# Fitting a minibinder to an ABC-type dipeptide transporter

An arginine on a loop stands out at this site on an ABC-type dipeptide transporter from Enterobacteriaceae. The end of the starting binder's third helix gathers around it, while the first helix lies across a neighbouring hydrophobic patch.

The target sequence is: MRRVRGADLAMIFQEPMTSLNPVFTIGEQIAESLRLHQGLGREEALRAAKRMLDQVRIPQAEEMLSRYPHQLSGGMRTRVMIAMALSCRPAGVDSR

The 64-residue starting minibinder is: PSPAEERAEIQRRMVELFARWLAAKERGDKRAMARIERALRRYRDKHPDAYQTIKELIEEHKAQ

Computed backbone of the complex, before any changes:
């Protein structure tokens, strides 16, 4: 498996609103995106993943981190997909 | 061009607008926030589910 740089991985993750990876928890996916796109360490990425879910107003965000995509309701799925899309954006991509 | 592909593109554009709204709120730029909210309203009829979700998020952020 080839290693890719963080900026190149941002291009690879350009589909966040259409799918979540079913074999990972919500927390794993968001944290991995934050590590790749923002260079966060493991613990910092986990805290930031919770903050991303808080930004989309997921109640019980801490519990949601441990769930898999198939455990989401339709309304929760849309909010989580928005959080994932936000986490894939490089820092400072739009400062207008 | 399928209707599902059009809805996905609209949803993607709306999420980008929401990201810009969050950045504007962080810097206190209320004029930009209002401009982005107006731009989001143009998608209401084209993707009502995404619009309603993002509108609710904006209202929730303003209420805190």
């Amino acid at each position: 498996m080839r290693r890719v740089r963080g900026a190149d991985l941002a291009m690879i993750f350009q589909e966040p609103m259409t799918s979540l990876n079913p074999v990972f928890t919500i927390g794993e996916q968001i944290a991995e995106s934050l590590r790749l796109h923002q260079g966060l360490g493991r613990e910092e990425a986990l805290r930031a993943a919770k903050r991303m879910l808080d930004q989309v107003r997921i109640p019980q965000a801490e519990e949601m981190l441990s769930r898999y995509p198939h455990q989401l309701s339709g309304g929760m799925r849309t909010r989580v997909m928005i959080a994932m899309a936000l986490s894939c954006r490089p820092a400072g991509v739009d400062s207008r | 061009p399928s209707p599902a592909e059009e809805r996905a593109e609209i949803q993607r554009r709306m999420v980008e607008l929401f990201a810009r709204w969050l950045a504007a709120k962080e810097r206190g730029d209320k004029r930009a926030m209002a401009r982005i909210e107006r731009a989001l309203r143009r998608y209401r009829d084209k993707h009502p589910d995404a619009y309603q979700t993002i509108k609710e998020l904006i209202e929730e952020h303003k209420a805190q």

Structures and outcomes here are all computed rather than measured, with each effect judged by comparing predicted interfaces.

On binder helix 1, Q11, V15, F18 and L22 cover the target's M17, I82, A85 and L86, and E16 forms a salt bridge with target R89. On helix 3, L57, E60 and H61 surround the loop arginine, target R57, joined by Q64 from the binder's tail. Binder E56 and E60 pair with target R79. Each step makes one or more swaps in the parent, the best design so far.

## Helix 2 and the contact face of helix 1

Step 1 makes K46Q on binder helix 2 and yields a predicted gain. Neither the lysine nor the glutamine keeps steady contact with the target, so the contacts do not explain why removing this charge helps. K46Q is carried forward.

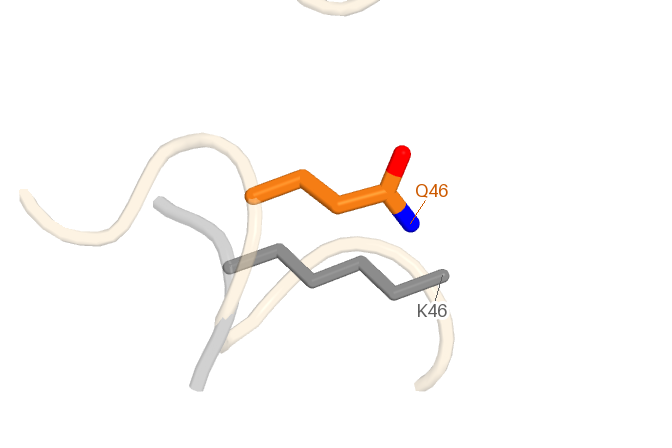
K46Q, with the old side chain in gray and the new in orange; target residues, blue in close-ups, are too distant to appear here. The close-ups each come from a single predicted structure, whose polar contacts are dashed; some don't hold up in repeat predictions, and the text doesn't count them.

Step 2, E16M on helix 1, brings a large predicted loss. The glutamate rests against target R89 and forms a salt bridge with it, whereas the methionine variant cannot be placed reliably on the target. Methionine has no charge to offer an arginine, which plausibly contributes. The parent stays.

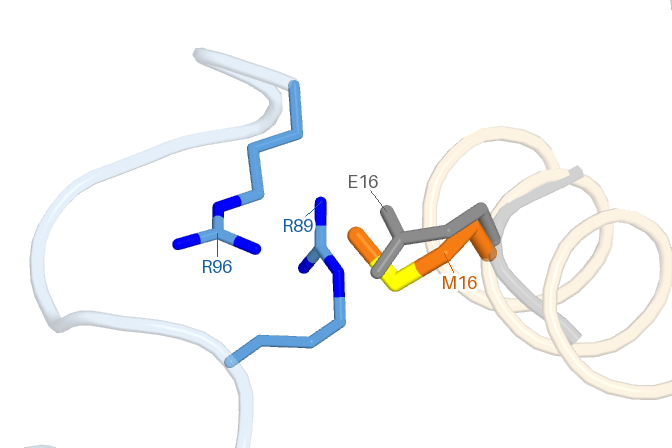
E16M laid onto the parent's pose, near target R89 and R96.

In step 3, Q11E/E16M gives a predicted loss. The binder shifts, and position 11 leaves target M17 to form a salt bridge with R77, hydrogen-bond to T78 and lean on M81. Binder M16 has no steady partner, so the link to target R89 is gone. The setback is smaller than with E16M alone, suggesting that E11 partly compensates in this pose. Neither swap is kept.

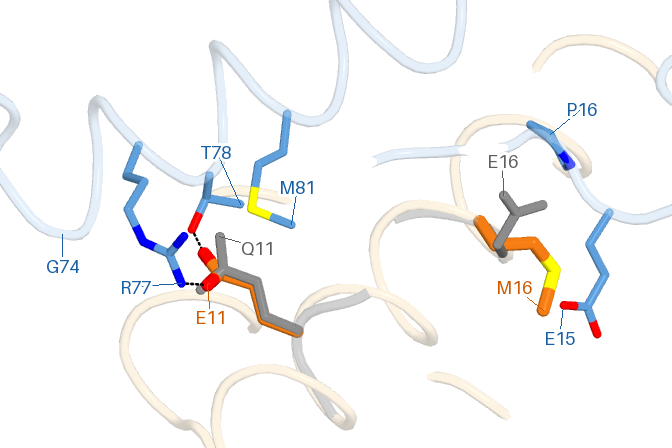
Q11E/E16M with the old binder laid onto the new pose, among target residues including R77, T78 and M81.

Step 4 makes F18A, and the result is a predicted gain. The phenylalanine touches target I82 and L86, while the alanine reaches only I82. The binder settles differently: Q11 and V15 gain contact with target M81, V15 leaves A85 and L86, and A19 moves from R89 to L86. A reasonable inference is that the bulky ring keeps helix 1 from a better seat. This variant becomes the parent.

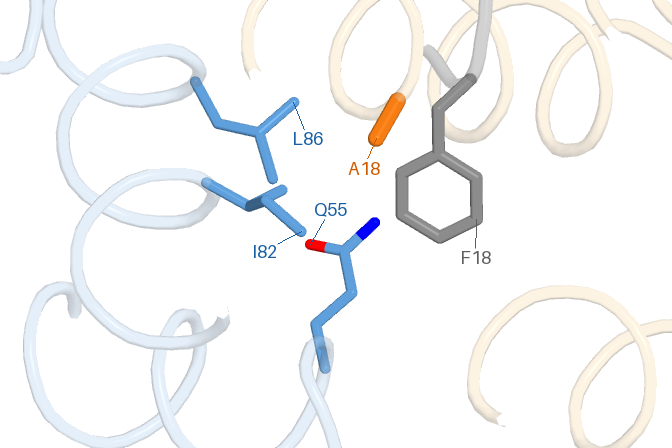
F18A beside target Q55, I82 and L86.

A23E, in step 5, produces a large predicted loss. The alanine on helix 1 has no steady target contact, and the glutamate variant has no dependable docked position. The contacts offer no explanation, though a longer, acidic side chain might sit poorly near the target loop carrying D94. A23 stays.

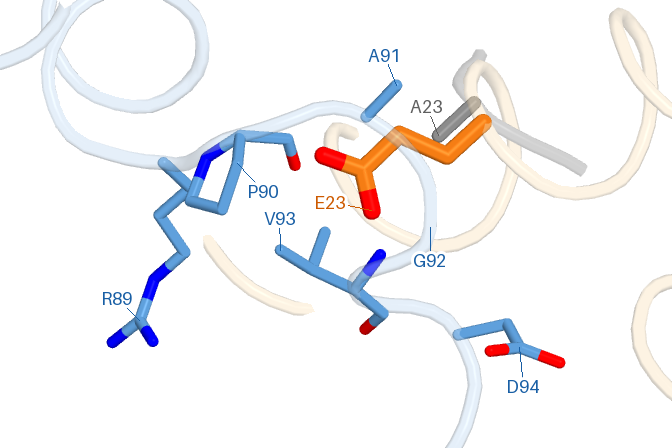
A23E laid onto the parent's pose, alongside the target stretch from R89 to D94.

Step 6 combines Q11K/R20M, for a large predicted loss. In the parent, Q11 hydrogen-bonds to target T78 and lies against M81, while R20 hydrogen-bonds to the backbone of target R96. Neither replacement holds a contact, the pose shifts, and binder E60 leaves target R57. With both swaps removing interactions from helix 1, the blame cannot be divided. Both are dropped.

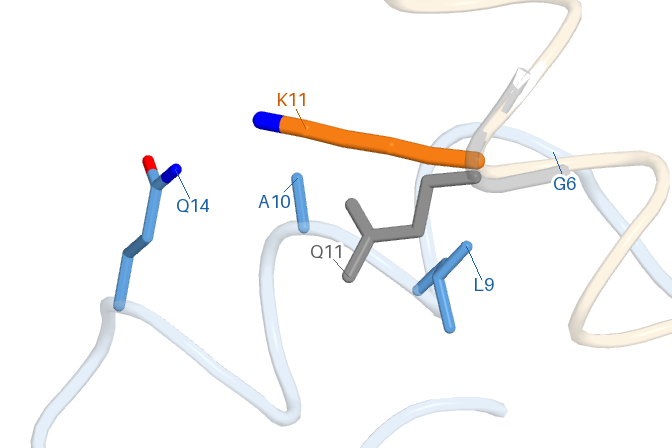
Q11K with the old binder laid onto the new pose, near target G6, L9, A10 and Q14.

Step 7 tries Q11E alone, and the predicted loss is large. The glutamine's contacts with target T78 and M81 give way to an uncertain placement of the whole binder. Glutamate has a similar shape, but it is charged and lacks the amide's hydrogen-bond donor. The same swap softens the loss in step 3, so its effect apparently depends on the surrounding sequence and pose. Q11 remains.

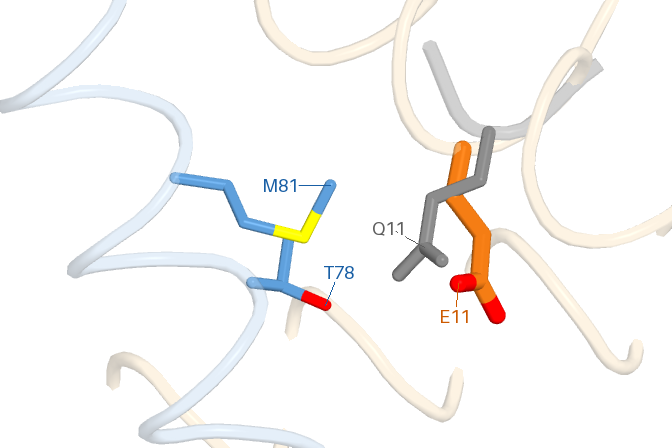
Q11E laid onto the parent's pose, next to target T78 and M81.

## The hydrophobic patch and its charged rim

Step 8, V15I/H61L, leaves the prediction about level. Isoleucine keeps the valine's contacts with target T18, M81 and I82, as might be expected of another beta-branched side chain. On helix 3, L61 still lies against target R57 but cannot make the histidine's hydrogen bond to the backbone of Q55. Binder L57 gains contact with target R57 as E60 loses it. The parent is retained.

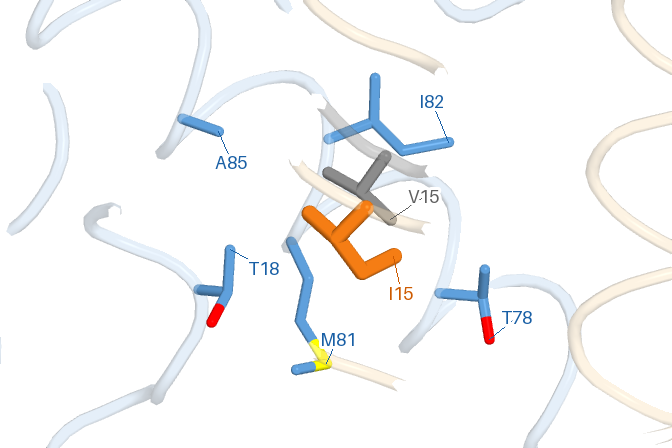
V15I among target T18, T78, M81, I82 and A85.

With R27Q/E60R, step 9 suffers a large predicted loss. The parent's R27 forms a salt bridge with target D94 and its E60 sits against target R57, but the variant finds no convincing pose. Putting a positive charge beside an arginine is a plausible cause, although neither swap is tested alone. Both are discarded.

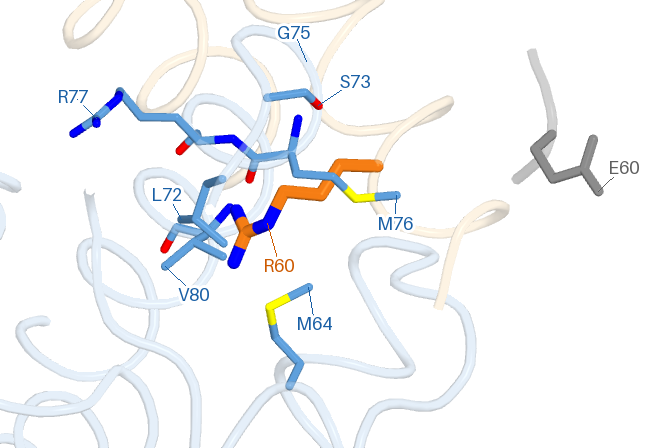
E60R laid onto the parent's pose, with target residues including M64, L72, M76 and R77.

Step 10 makes R20Q, a large predicted loss. The arginine donates a hydrogen bond to the backbone of target R96, and with glutamine the binder's placement becomes unreliable. The shorter, neutral side chain may lack the reach or the charge needed here, which would also fit the loss of contact with methionine in step 6. R20 stays.

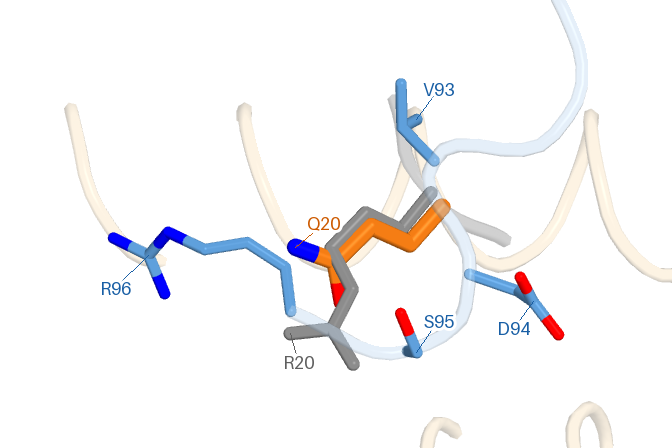
R20Q laid onto the parent's pose, beside target V93, D94, S95 and R96.

L22M, in step 11, also comes out as a large predicted loss. The leucine only grazes target Q55, V56, I82 and L86, yet the methionine variant cannot be docked with confidence. Such light contacts explain little, though a compact, branched side chain may fit this space better than a long, flexible one. The parent keeps L22.

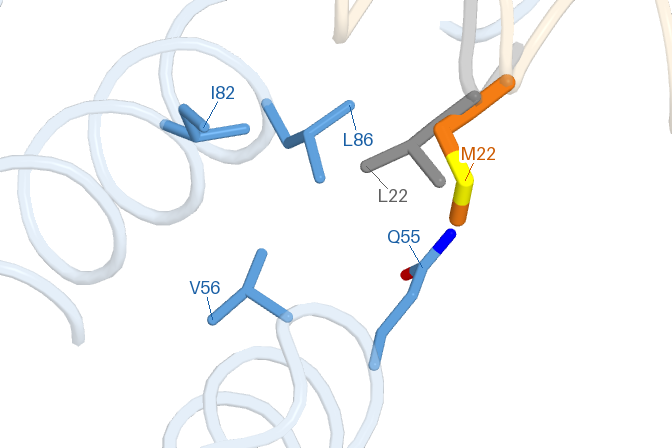
L22M laid onto the parent's pose, facing target Q55, V56, I82 and L86.

Step 12 pairs A18E/E56S and incurs a large predicted loss. In the parent, A18 touches target I82 and E56 forms a salt bridge with target R79; the variant has no trustworthy pose. One swap puts a charge against a hydrophobic side chain, and the other removes an ion pair. Either could be responsible, and neither is kept.

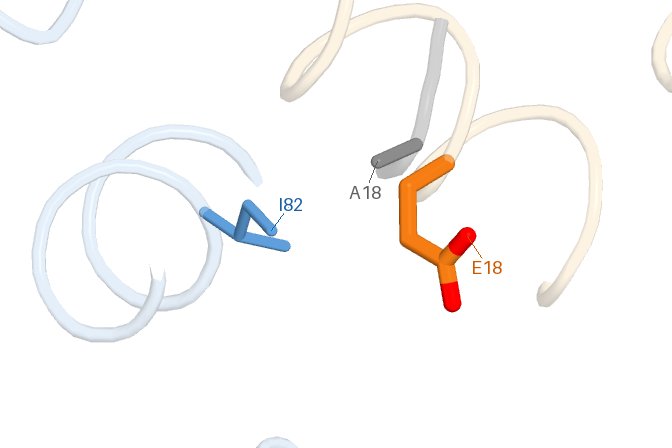
A18E laid onto the parent's pose, next to target I82.

In step 13, E16D/R27K leads to a large predicted loss. The parent's salt bridges run from E16 to target R89 and from R27 to target D94. Both charges are preserved, yet the binder no longer has a well-defined position. Aspartate may be too short for its partner, but the lysine's share is not separated out. The parent stands.

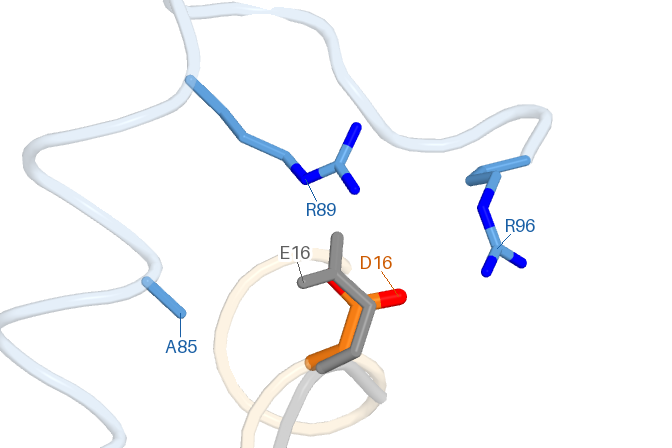
E16D laid onto the parent's pose, near target A85, R89 and R96.

Step 14 makes V15L/E60L, and a large predicted loss follows. Binder V15 nestles among target T18, M81 and I82, and E60 lies along target R57; with the leucines, no reliable complex emerges. Leucine branches farther from the backbone than valine or isoleucine and may fit poorly at position 15, while at 60 it removes an acid from a basic surface. These possibilities remain unresolved, and both swaps are dropped.

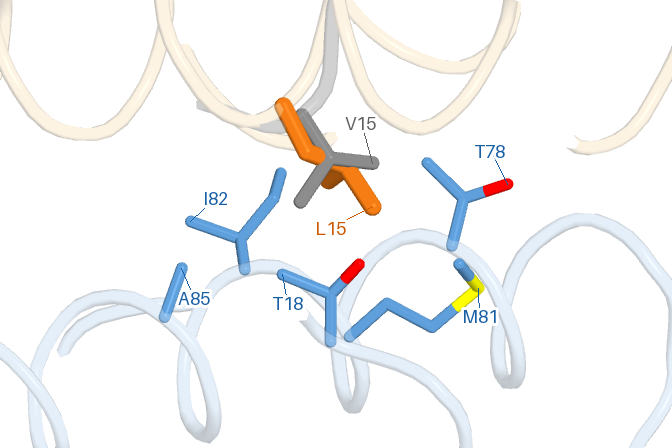
V15L laid onto the parent's pose, among target T18, T78, M81, I82 and A85.

## The flanks of helix 1 and the face of helix 3

Step 15, Q11R, registers a large predicted loss. The glutamine's hydrogen bond to target T78 and its contact with M81 disappear, the pose shifts, and the arginine finds no steady partner. Together with the lysine and glutamate variants, this suggests that a neutral amide suits position 11 in the current parent. Q11 stays.

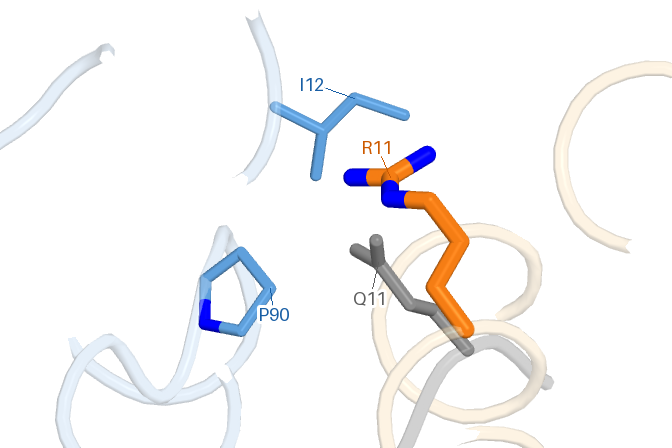
Q11R with the old binder laid onto the new pose, near target I12 and P90.

R27N, in step 16, makes no appreciable predicted difference. The asparagine gives up the arginine's contact and salt bridge with target D94, while binder L57 gains contact with target R57. That bridge therefore looks dispensable, which turns suspicion toward E60R in step 9 and E16D in step 13, although those steps put different residues at 27. The parent is unchanged.

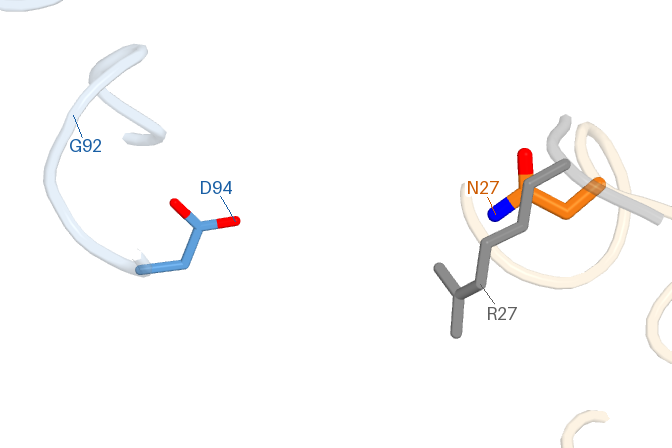
R27N near target G92 and D94.

Step 17 combines E26A/A50T and delivers a predicted gain. Position 26 on helix 1 has no steady target contact before or after, and position 50 on helix 3 only brushes target T78 in either form. Farther along, binder L57 gains contact with target R57, and H61 gains a hydrogen bond to it. The benefit may come indirectly from a better seat for helix 3, but neither swap can be credited alone. Both enter the parent.

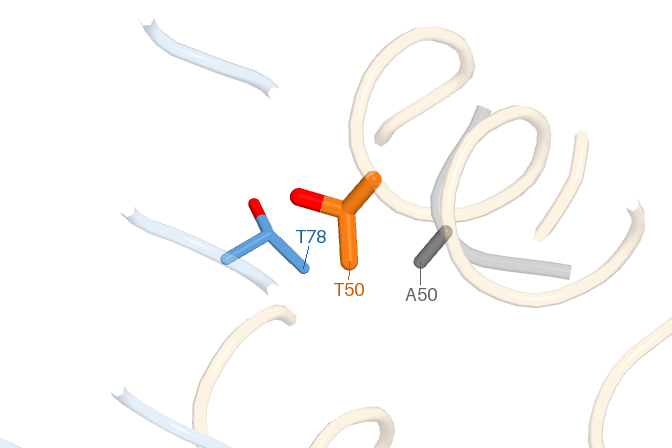
A50T beside target T78.

Step 18 tries H61L alone, and the prediction is essentially unchanged. Leucine loses the histidine's hydrogen bonds to target R57 and the Q55 backbone but still rests against R57. Binder L57 gains contact with target R79, while E60 slips off R57. As in step 8, nonpolar contact may make up for the missing bonds. The parent keeps H61.

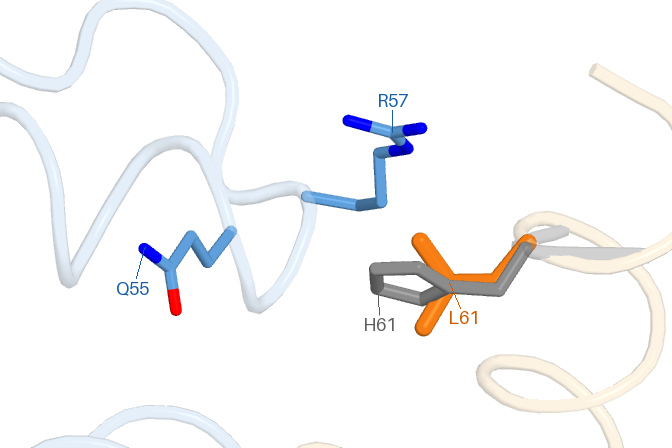
H61L with the old binder laid onto the new pose, beside target Q55 and R57.

In step 19, R20K gives neither a predicted gain nor a loss. In this parent the arginine only skims target R89 and R96, and the lysine skims R89 alone. Set against the glutamine result, this suggests that a long, positive side chain matters more than a particular hydrogen bond, though these faint contacts do not show why. The swap is not adopted.

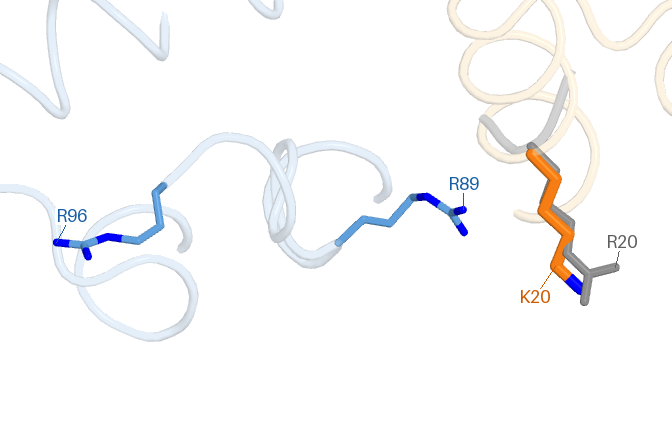
R20K near target R89 and R96.

## The whole interface

The best design is the one from step 17. It carries F18A/E26A/K46Q/A50T and shows a large predicted gain over the start, with a confidently modelled interface.

Its sequence is: PSPAEERAEIQRRMVELAARWLAAKARGDKRAMARIERALRRYRDQHPDTYQTIKELIEEHKAQ

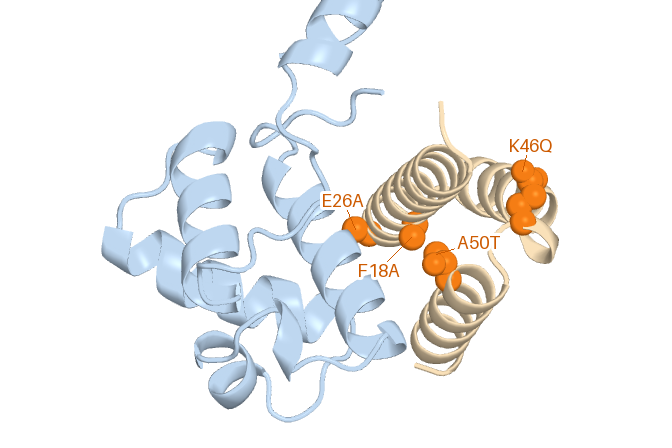
The whole final complex, with the target in pale blue, the binder in pale orange and the side chains that differ from the start as orange spheres.

On helix 1, the predictions favor compact nonpolar side chains over the target's hydrophobic patch. Binder V15 meets target T18, M81 and I82, A18 meets I82, A19 covers A85 and L86, and L22 meets L86. Alanine does better than phenylalanine at 18, and leucine far better than methionine at 22. Beta-branched residues appear to suit position 15. At the edge, neutral Q11 against target M81 is preferred to a charged residue once A18 is present.

On helix 3, the predictions favor a mix of nonpolar contact and polar partners for the target's arginines. Binder T53 lies against target G75, T78 and R79, and L57 against V56 and R57. The acidic E60 touches target R57 and pairs with R79, while H61 and the tail's Q64 hydrogen-bond to R57. Leucine is tolerated at binder position 61, as is asparagine at 27 on helix 1.

The predictions also favor keeping glutamate at binder position 16, alanine at 23 and arginine or lysine at 20, although none is among the final design's main contacts. They argue against methionine at 16 or 22, glutamine at 20 and glutamate at 23. Adding a charge at 18 or removing the acids at 56 and 60 also looks risky, though that evidence comes only from paired swaps.